Researcher: The target is a DUF3349 domain-containing protein from Actinomycetota: MSTSPENIRVADRLVIAISRWLTQHISDADLRGELEAVELVGLTPTQAEAVLELQNELDVGTDRPALEMIAREALEAVALCD

The starting antibody Fv, numbered sequentially along each heavy (HC) and light (LC) chain, is: VH: QVQLVQSGAEVKKPGASVKVSCKVSGYTFVEFILHWVRQAPGKGLEWMGGFFSLLDKAIYAQKFQGRVTMTEDTSTDTAYMELSSLRSEDTAVYYCATLVYDDDTDEWSMPWGRGTLVTVSS VL: QSALTQPPSASGSPGQSVTISCTGTSSFNLEYYIVSWYQQHPGKAPKLMIYEDSKRPSGVPDRFSGSKSGNTASLTVSGLQAEDEADYYCSSYDISTKAMVFGTGTKVTVL

Structure prediction before any mutation:
């Protein structure tokens, strides 16, 4: 799938950040910072929706087991969706 | 330091299947995808697919779709690649490789296994 | 068929420089992708020499350098030494599309 240079770099940055959070290498605050730093305009609507859901659930303090499910959905959307 | 230890060489007949293992050991910071790459004698590198362990899902190069299965056993940290309906042109060295990020040094690396020779002959 | 084309061979004398090109296609334009370079000695697994177009992993000598301009990536080996005789592959490493694509490979000979 070919996208703009900005979109490619955003997706890579998000995959890295979500993966590091899932494996407990960065904190909730670090993940929140990474999600806030990323301009979602370069993502597909499906990808953007998944990332925004993760961001919202992180902000409201959702328990980690549920948050991990949402993070995996976001990771799948960014890494695997067309 | 991450190490990838692959199973030993295999000799197979056409039409058979082969299952190559790749045990991941050592401390790793992040594993994004474990790739399977093969190389026929005297030829270049050919990506076969990979397994995204955090999603428990495989992606396959279109050439191998329908003939290859990639899995992981998290209890043993071992990845598997199974190739079915073998032909003589499947004779190759099969490598596993994975992208890792080292939090301490802020560096990427890509350790590779030593390769598994699969010979397909009648 | 590979989307990344390299010359099949290149050669140089000890101490000289060799530059290896890697060219994408219109549908796989390297301007939009991150390029890596691998070195492979006979009978050995490939070794990552350059990632993110121009960065060297720890332990790779600074005589190996990578660059990219438009649809062409380049690996330059300066101060050529006998151990640099190997096959070299470019690769595009796109986490978002999950595809690892290898170039056609270049055999470097040290004369």
């Amino acid at each position: 799938m070919s996208t703009s240079p900005e979109n490619i770099r955003v997706a890579d940055r998000l995959v890295i950040a979500i993966s590091r959070w899932l494996t407990q290498h960065i904190s909730d605050a670090d993940l929140r910072g990474e999600l806030e730093a990323v301009e979602l305009v370069g993502l597909t609507p499906t990808q953007a929706e998944a990332v925004l859901e993760l961001q919202n659930e992180l902000d409201v303090g959702t328990d980690r087991p549920a948050l991990e499910m949402i993070a995996r959905e976001a990771l799948e959307a960014v890494a695997l969706c067309d | 330091q991450v190490q990838l230890v692959q199973s030993g060489a295999e000799v197979k007949k056409p039409g058979a299947s082969v299952k190559v293992s790749c045990k991941v050991s050592g401390y790793t910071f992040v594993e994004f995808i474990l790739h399977w790459v093969r190389q026929a004698p005297g030829k270049g590198l050919e990506w076969m697919g990979g397994f995204f362990s955090l999603l428990d899902k495989a992606i396959y190069a279109q050439k191998f779709q329908g003939r290859v299965t990639m899995t992981e056993d998290t209890s043993t940290d071992t990845a598997y690649m199974e190739l079915s309906s073998l032909r003589s042109e499947d004779t190759a060295v099969y490598y596993c490789a994975t992208l890792v990020y080292d939090d301490d040094t802020d560096e990427w690396s890509m350790p590779w296994g030593r390769g598994t020779l699969v010979t397909v002959s009648s | 068929q590979s989307a990344l084309t390299q010359p099949p061979s290149a050669s140089g004398s000890p101490g000289q420089s060799v530059t290896i090109s890697c060219t994408g296609t219109s549908s796989f334009n390297l301007e939009y992708y991150i390029v890596s370079w691998y070195q492979q000695h006979p009978g050995k697994a490939p070794k990552l020499m350059i990632y993110e177009d121009s960065k060297r992993p720890s332990g790779v000598p600074d005589r190996f350098s990578g660059s990219k301009s438009g649809n062409t990536a380049s690996l330059t080996v300066s101060g050529l030494q006998a151990e640099d005789e190997a096959d070299y592959y470019c690769s595009s490493y796109d986490i978002s599309t999950k595809a690892m694509v290898f170039g056609t490979g270049t055999k470097v000979t040290v004369l």

Modeller: All structures and outcomes here are computed predictions about the interface, not measurements.

Researcher: The first step is HC F52N/L55H. HC F52 rests against target L75 and A79, and HC L55 against target L75, E76 and L80. What happens?

Modeller: Predicted binding is much weaker, and no reliable pose emerges. Polar side chains probably suit this largely hydrophobic patch poorly, though either change could be responsible.

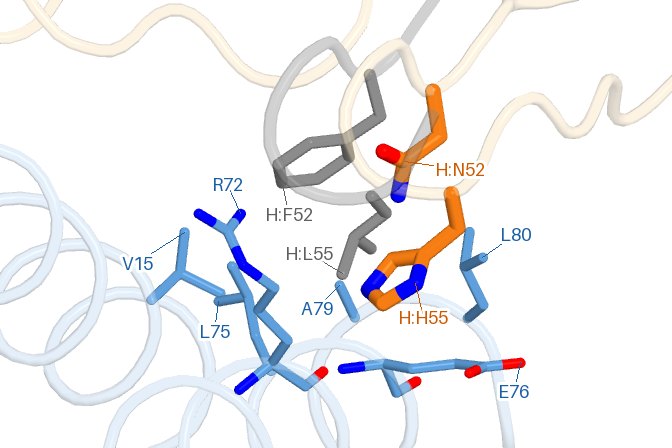
HC F52N/L55H near target L75, E76, A79 and L80, with old side chains gray, new ones orange and target residues blue. Here and below, any dashes link polar atoms that lie close in one sampled model; the text goes by what most predictions agree on, which may be fewer bonds.

Researcher: What about HC L54F with LC Y32N? The leucine contacts target S19, T23 and L75 and makes a backbone hydrogen bond to R72. The tyrosine touches target P5.

Modeller: The pair greatly weakens predicted binding, leaving the new contacts uncertain. Phenylalanine may crowd the space between target helices, and asparagine offers less packing surface than tyrosine.

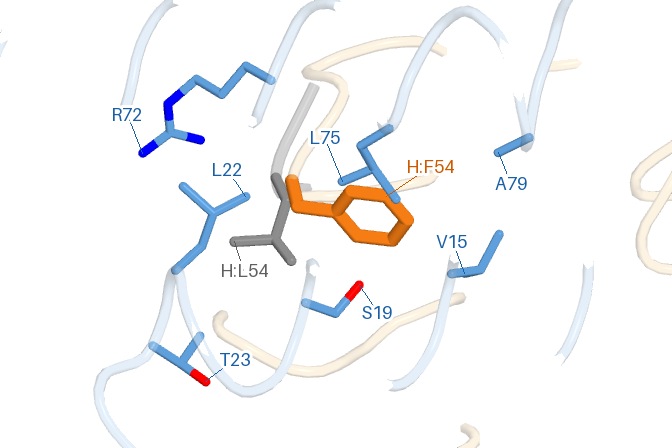
HC L54F, overlaid on the earlier pose, near target S19, T23, R72 and L75.

Researcher: Suppose HC L54F comes instead with HC T28I, where threonine only grazes target H25?

Modeller: Again predicted binding is far weaker, with no trustworthy pose. The shared phenylalanine becomes the likelier cause, although it is never tried alone.

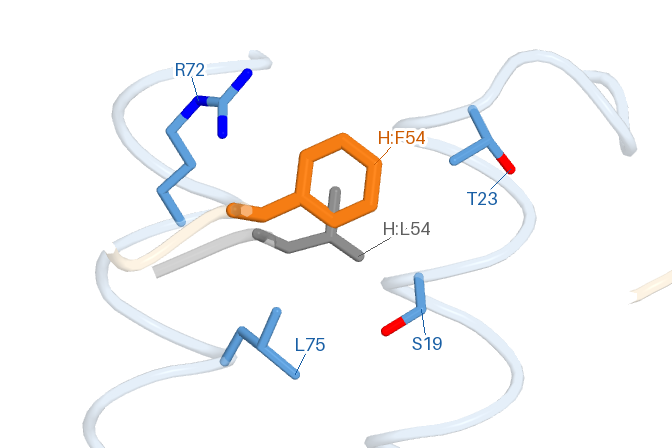
HC L54F beside target S19, T23, R72 and L75.

Researcher: Next is HC V30D with LC S96K. Neither original residue keeps a steady target contact.

Modeller: Modelled binding is much weaker, and the binder's placement is unclear. The old contacts don't explain this, though the added charges might be costly near the interface.

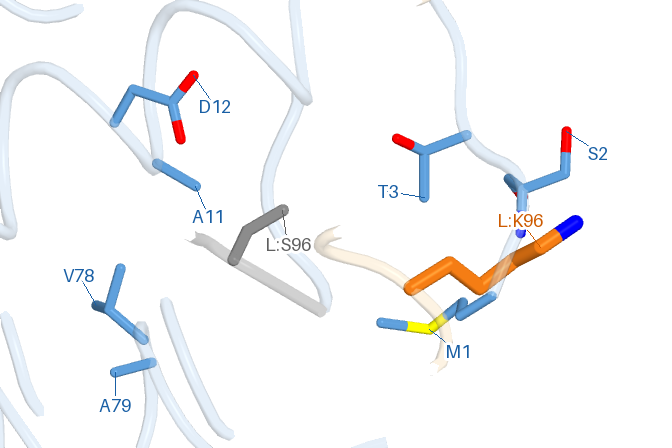
LC S96K, overlaid on the earlier pose, near target A11, D12, V78 and A79.

Researcher: How does HC I59L with LC Y32L fare? The isoleucine lies against target L80, the tyrosine against target P5.

Modeller: Binding is predicted to be weaker, without a dependable pose. Both replacements are hydrophobic, so shape may matter, whether isoleucine's branching or tyrosine's flat ring.

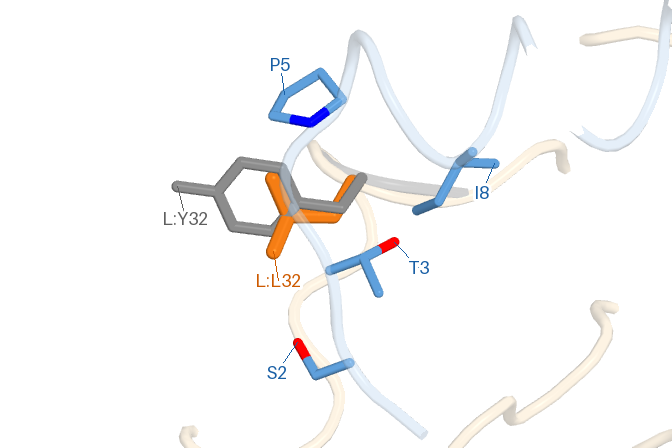
LC Y32L, overlaid on the earlier pose, near target T3, P5 and I8.

Researcher: And HC F29L with LC Y33N? The phenylalanine has no consistent target contact, while the tyrosine leans on target I8.

Modeller: This gives weaker predicted binding, with the new contacts unresolved. Asparagine may cover that isoleucine poorly, or HC F29 may support its own loop.

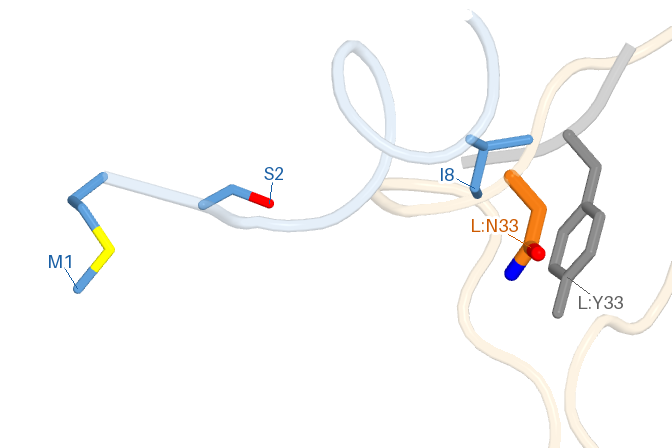
LC Y33N near target M1, S2 and I8.

Researcher: Now take HC W108I with LC D94L. The tryptophan meets target I16, and the aspartate has no regular partner on the target.

Modeller: Predicted binding is stronger, making this the best design so far, and both changes carry forward. HC I108 has no steady target contact, but LC L94 reaches target I8 and LC Y32 gains target S4. Replacing a charge with a hydrophobic side chain beside I8 plausibly helps, though neither change is isolated.

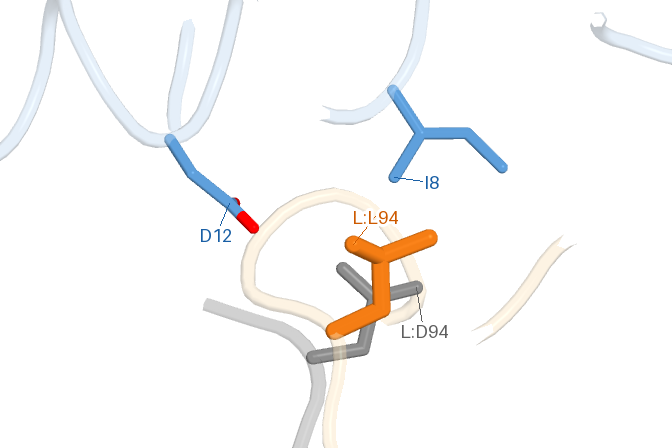
LC D94L beside target I8 and D12.

Researcher: From there, what does HC V30S with LC I95Y do? The valine lacks a steady contact. The isoleucine touches target V15 and makes a backbone hydrogen bond to target D12.

Modeller: Predicted binding is about the same, so neither is kept. The serine brushes target T23. The tyrosine retains the hydrogen bond and trades target V15 for packing against D12 and I16, perhaps an even exchange.

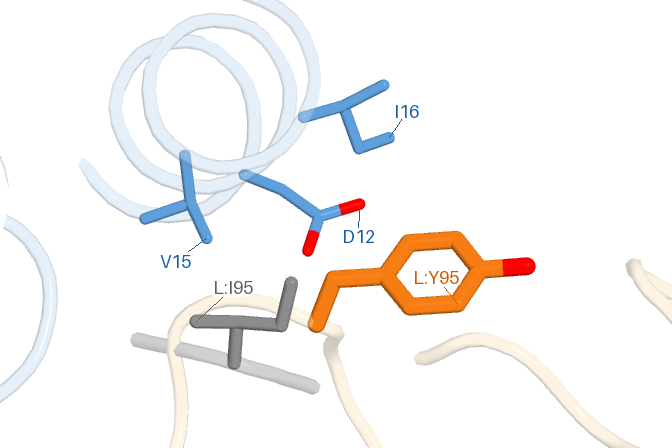
LC I95Y near target D12, V15 and I16, with the old binder overlaid on the new pose.

Researcher: Consider HC L55W with LC K98M. The leucine sits against target L75, E76 and L80, while the lysine touches target L80 and hydrogen-bonds to its backbone.

Modeller: Much weaker binding is predicted, and the pose is uncertain. Tryptophan may be too bulky, and methionine's side chain cannot donate that hydrogen bond.

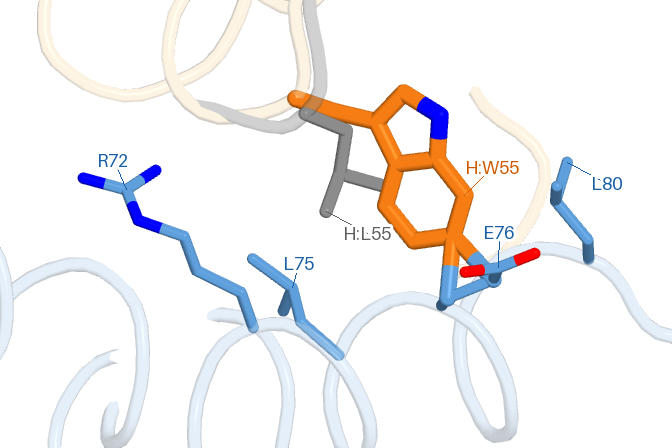
HC L55W among target R72, L75, E76 and L80.

Researcher: What of HC V30Y/Y101Q? The valine still has no firm contact, and the tyrosine lies along target R20.

Modeller: Predicted binding is essentially unchanged, and the best design so far stays. HC Y30 finds no steady partner, while HC Q101 keeps the packing against target R20 and adds a hydrogen bond. LC L94 gains target D12, but LC Y32 loses target S4, so the effects may cancel.

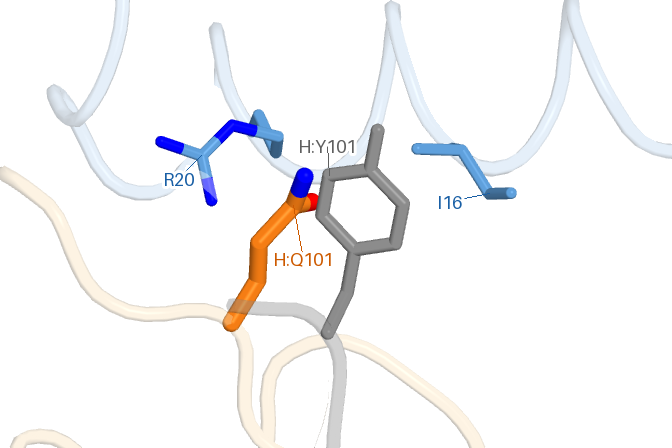
HC Y101Q beside target I16 and R20.

Researcher: Another step pairs HC L55F with LC Y32F. The leucine contacts target L75, E76 and L80, and the tyrosine now spans target T3, S4 and P5.

Modeller: Computed binding comes out far weaker, with no convincing pose. Every variant with a ring at HC 55 fares poorly, suggesting that leucine fits better, but the lost tyrosine hydroxyl could matter too.

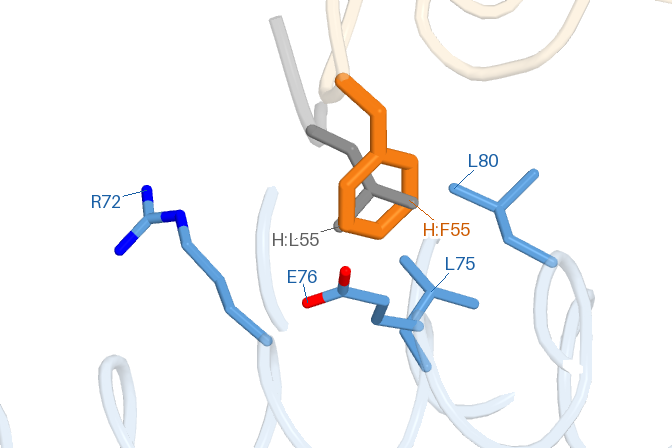
HC L55F among target R72, L75, E76 and L80.

Researcher: How about HC F32L with LC E31G? The phenylalanine, initially against target I16 and S19, has no steady contact by now. The glutamate skims target P5.

Modeller: Predicted binding is much stronger, and both changes join the best design so far. HC L32 settles against target I16, while LC G31 still skims P5. Elsewhere, HC V30 gains target S19 and LC I34 gains target I8. HC F52 exchanges target V15 and L75 for L80, and LC Y32 loses target P5. The smaller leucine, the flexible glycine or both may let the interface reseat.

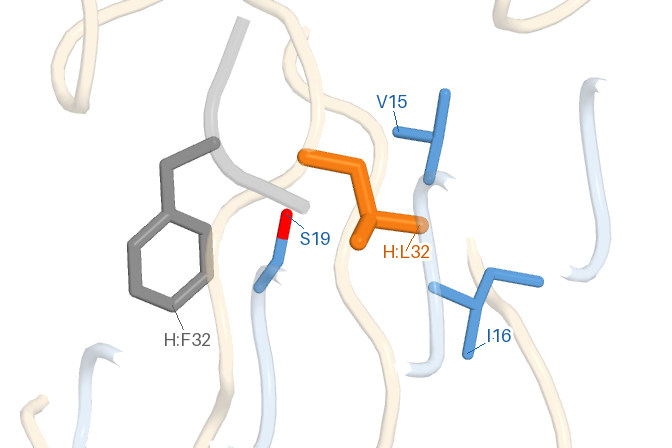
HC F32L near target V15, I16 and S19.

Researcher: On that design, what follows from HC Y101P with LC K98L? The tyrosine covers target I16 and R20, and the lysine now forms a salt bridge with target D82.

Modeller: Predicted binding weakens sharply. Proline hardly reaches target R20, and leucine has no lasting contact. HC V30 loses target S19, R20 and H25, although HC E31 gains target T23 and HC F52 regains target V15 and L75. The lost packing and charge pair probably outweigh those gains.

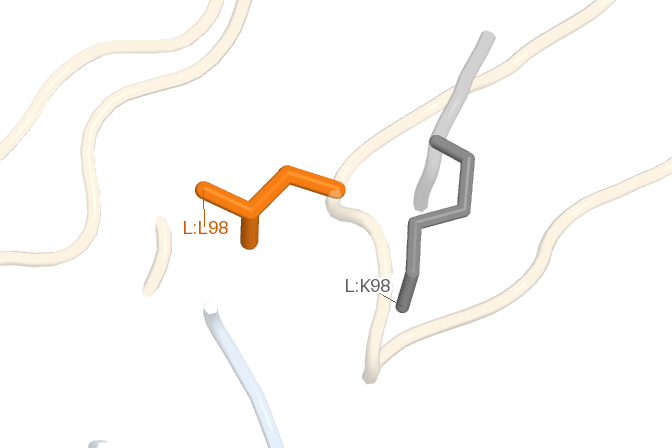
LC K98L, with the old binder overlaid on the new pose and no target residue near enough to draw.

Researcher: And HC L32G with LC Y33L? The leucine touches target I16, the tyrosine target T3 and I8.

Modeller: The prediction is much weaker binding. Glycine gives up target I16, and the new leucine only grazes I8. HC V30 again loses its contacts, while HC F52 picks up target V15 and L75, and LC L94 target I8. Shrinking these side chains likely leaves gaps along the target helix.

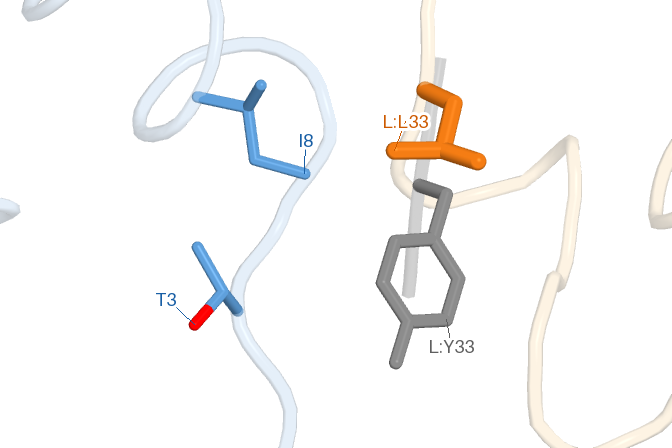
LC Y33L beside target T3 and I8.

Researcher: What about HC Y101R with LC Y93P? The HC tyrosine contacts target I16 and R20, and the LC tyrosine target I8.

Modeller: Binding is predicted to be far weaker. Arginine keeps both contacts but brings a positive charge close to target R20. Proline merely brushes target D12, and HC V30 loses its contacts. Repulsion, lost packing or a distorted loop could each contribute.

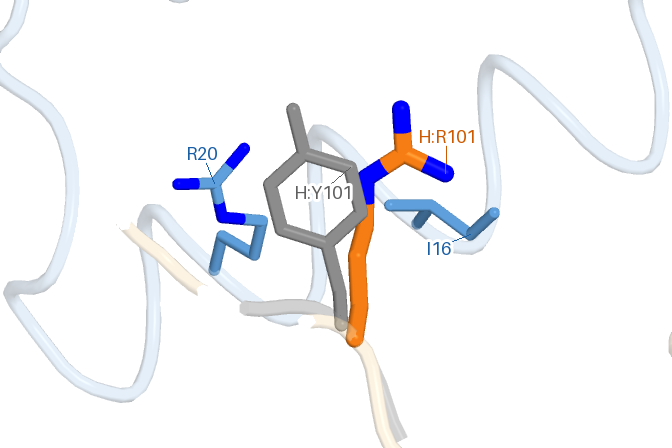
HC Y101R beside target I16 and R20.

Researcher: Then there is LC G31A/Y93H, where glycine lightly touches target P5 and tyrosine rests on target I8.

Modeller: Predicted binding holds about level, and the changes are not kept. Alanine grazes target P5, and histidine only just reaches I8. That suggests neither glycine at LC 31 nor close packing from LC 93 is essential.

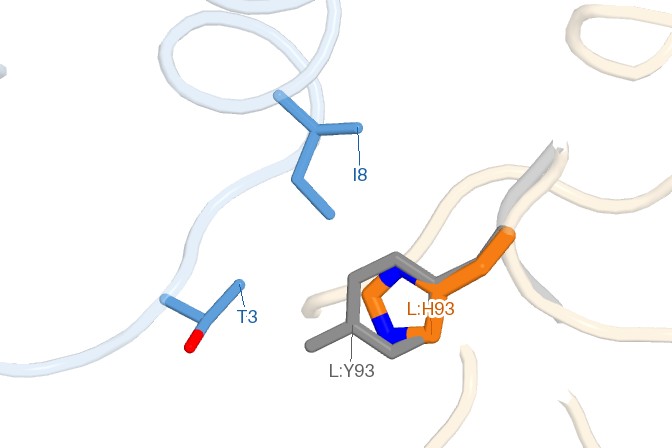
LC Y93H near target T3 and I8.

Researcher: Which design is best overall?

Modeller: The one with HC F32L/W108I and LC E31G/D94L, which has a confidently modelled interface and much stronger predicted binding than the start: VH: QVQLVQSGAEVKKPGASVKVSCKVSGYTFVELILHWVRQAPGKGLEWMGGFFSLLDKAIYAQKFQGRVTMTEDTSTDTAYMELSSLRSEDTAVYYCATLVYDDDTDEISMPWGRGTLVTVSS VL: QSALTQPPSASGSPGQSVTISCTGTSSFNLGYYIVSWYQQHPGKAPKLMIYEDSKRPSGVPDRFSGSKSGNTASLTVSGLQAEDEADYYCSSYLISTKAMVFGTGTKVTVL

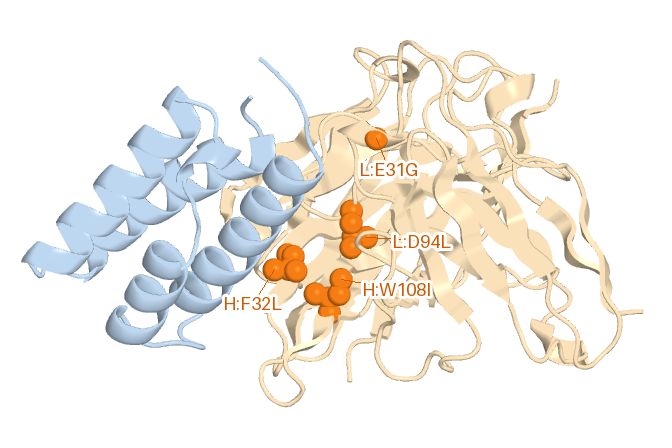
The final complex, with the target pale blue, the binder pale orange and side chains that differ from the start as orange spheres.

Researcher: So what does this target want from a binder?

Modeller: The predictions favor closely fitting hydrophobic side chains on its helices. HC F52, L54, L55 and I59 cover the patch around target L75, A79 and L80. HC L32 and LC I95 meet target I16, HC V30 lies against target S19, R20 and H25, and LC Y32, Y33 and I34 hold the target's stretch from T3 to R9.

They also favor complementary charges around that packing: HC K57 with target E76, HC D103 with target R20, LC D53 with target R9, and LC K98 with target D82. At HC 101, a neutral side chain that reaches target R20, tyrosine or glutamine, appears suitable.

Because the changes come in pairs, the cautions are inferences. The predictions argue against rings at HC 54 and 55, a small polar residue at HC 52, glycine at HC 32, and proline or arginine at HC 101. They also discourage shrinking the tyrosines at LC 32 and 33 or removing the charge at LC 98.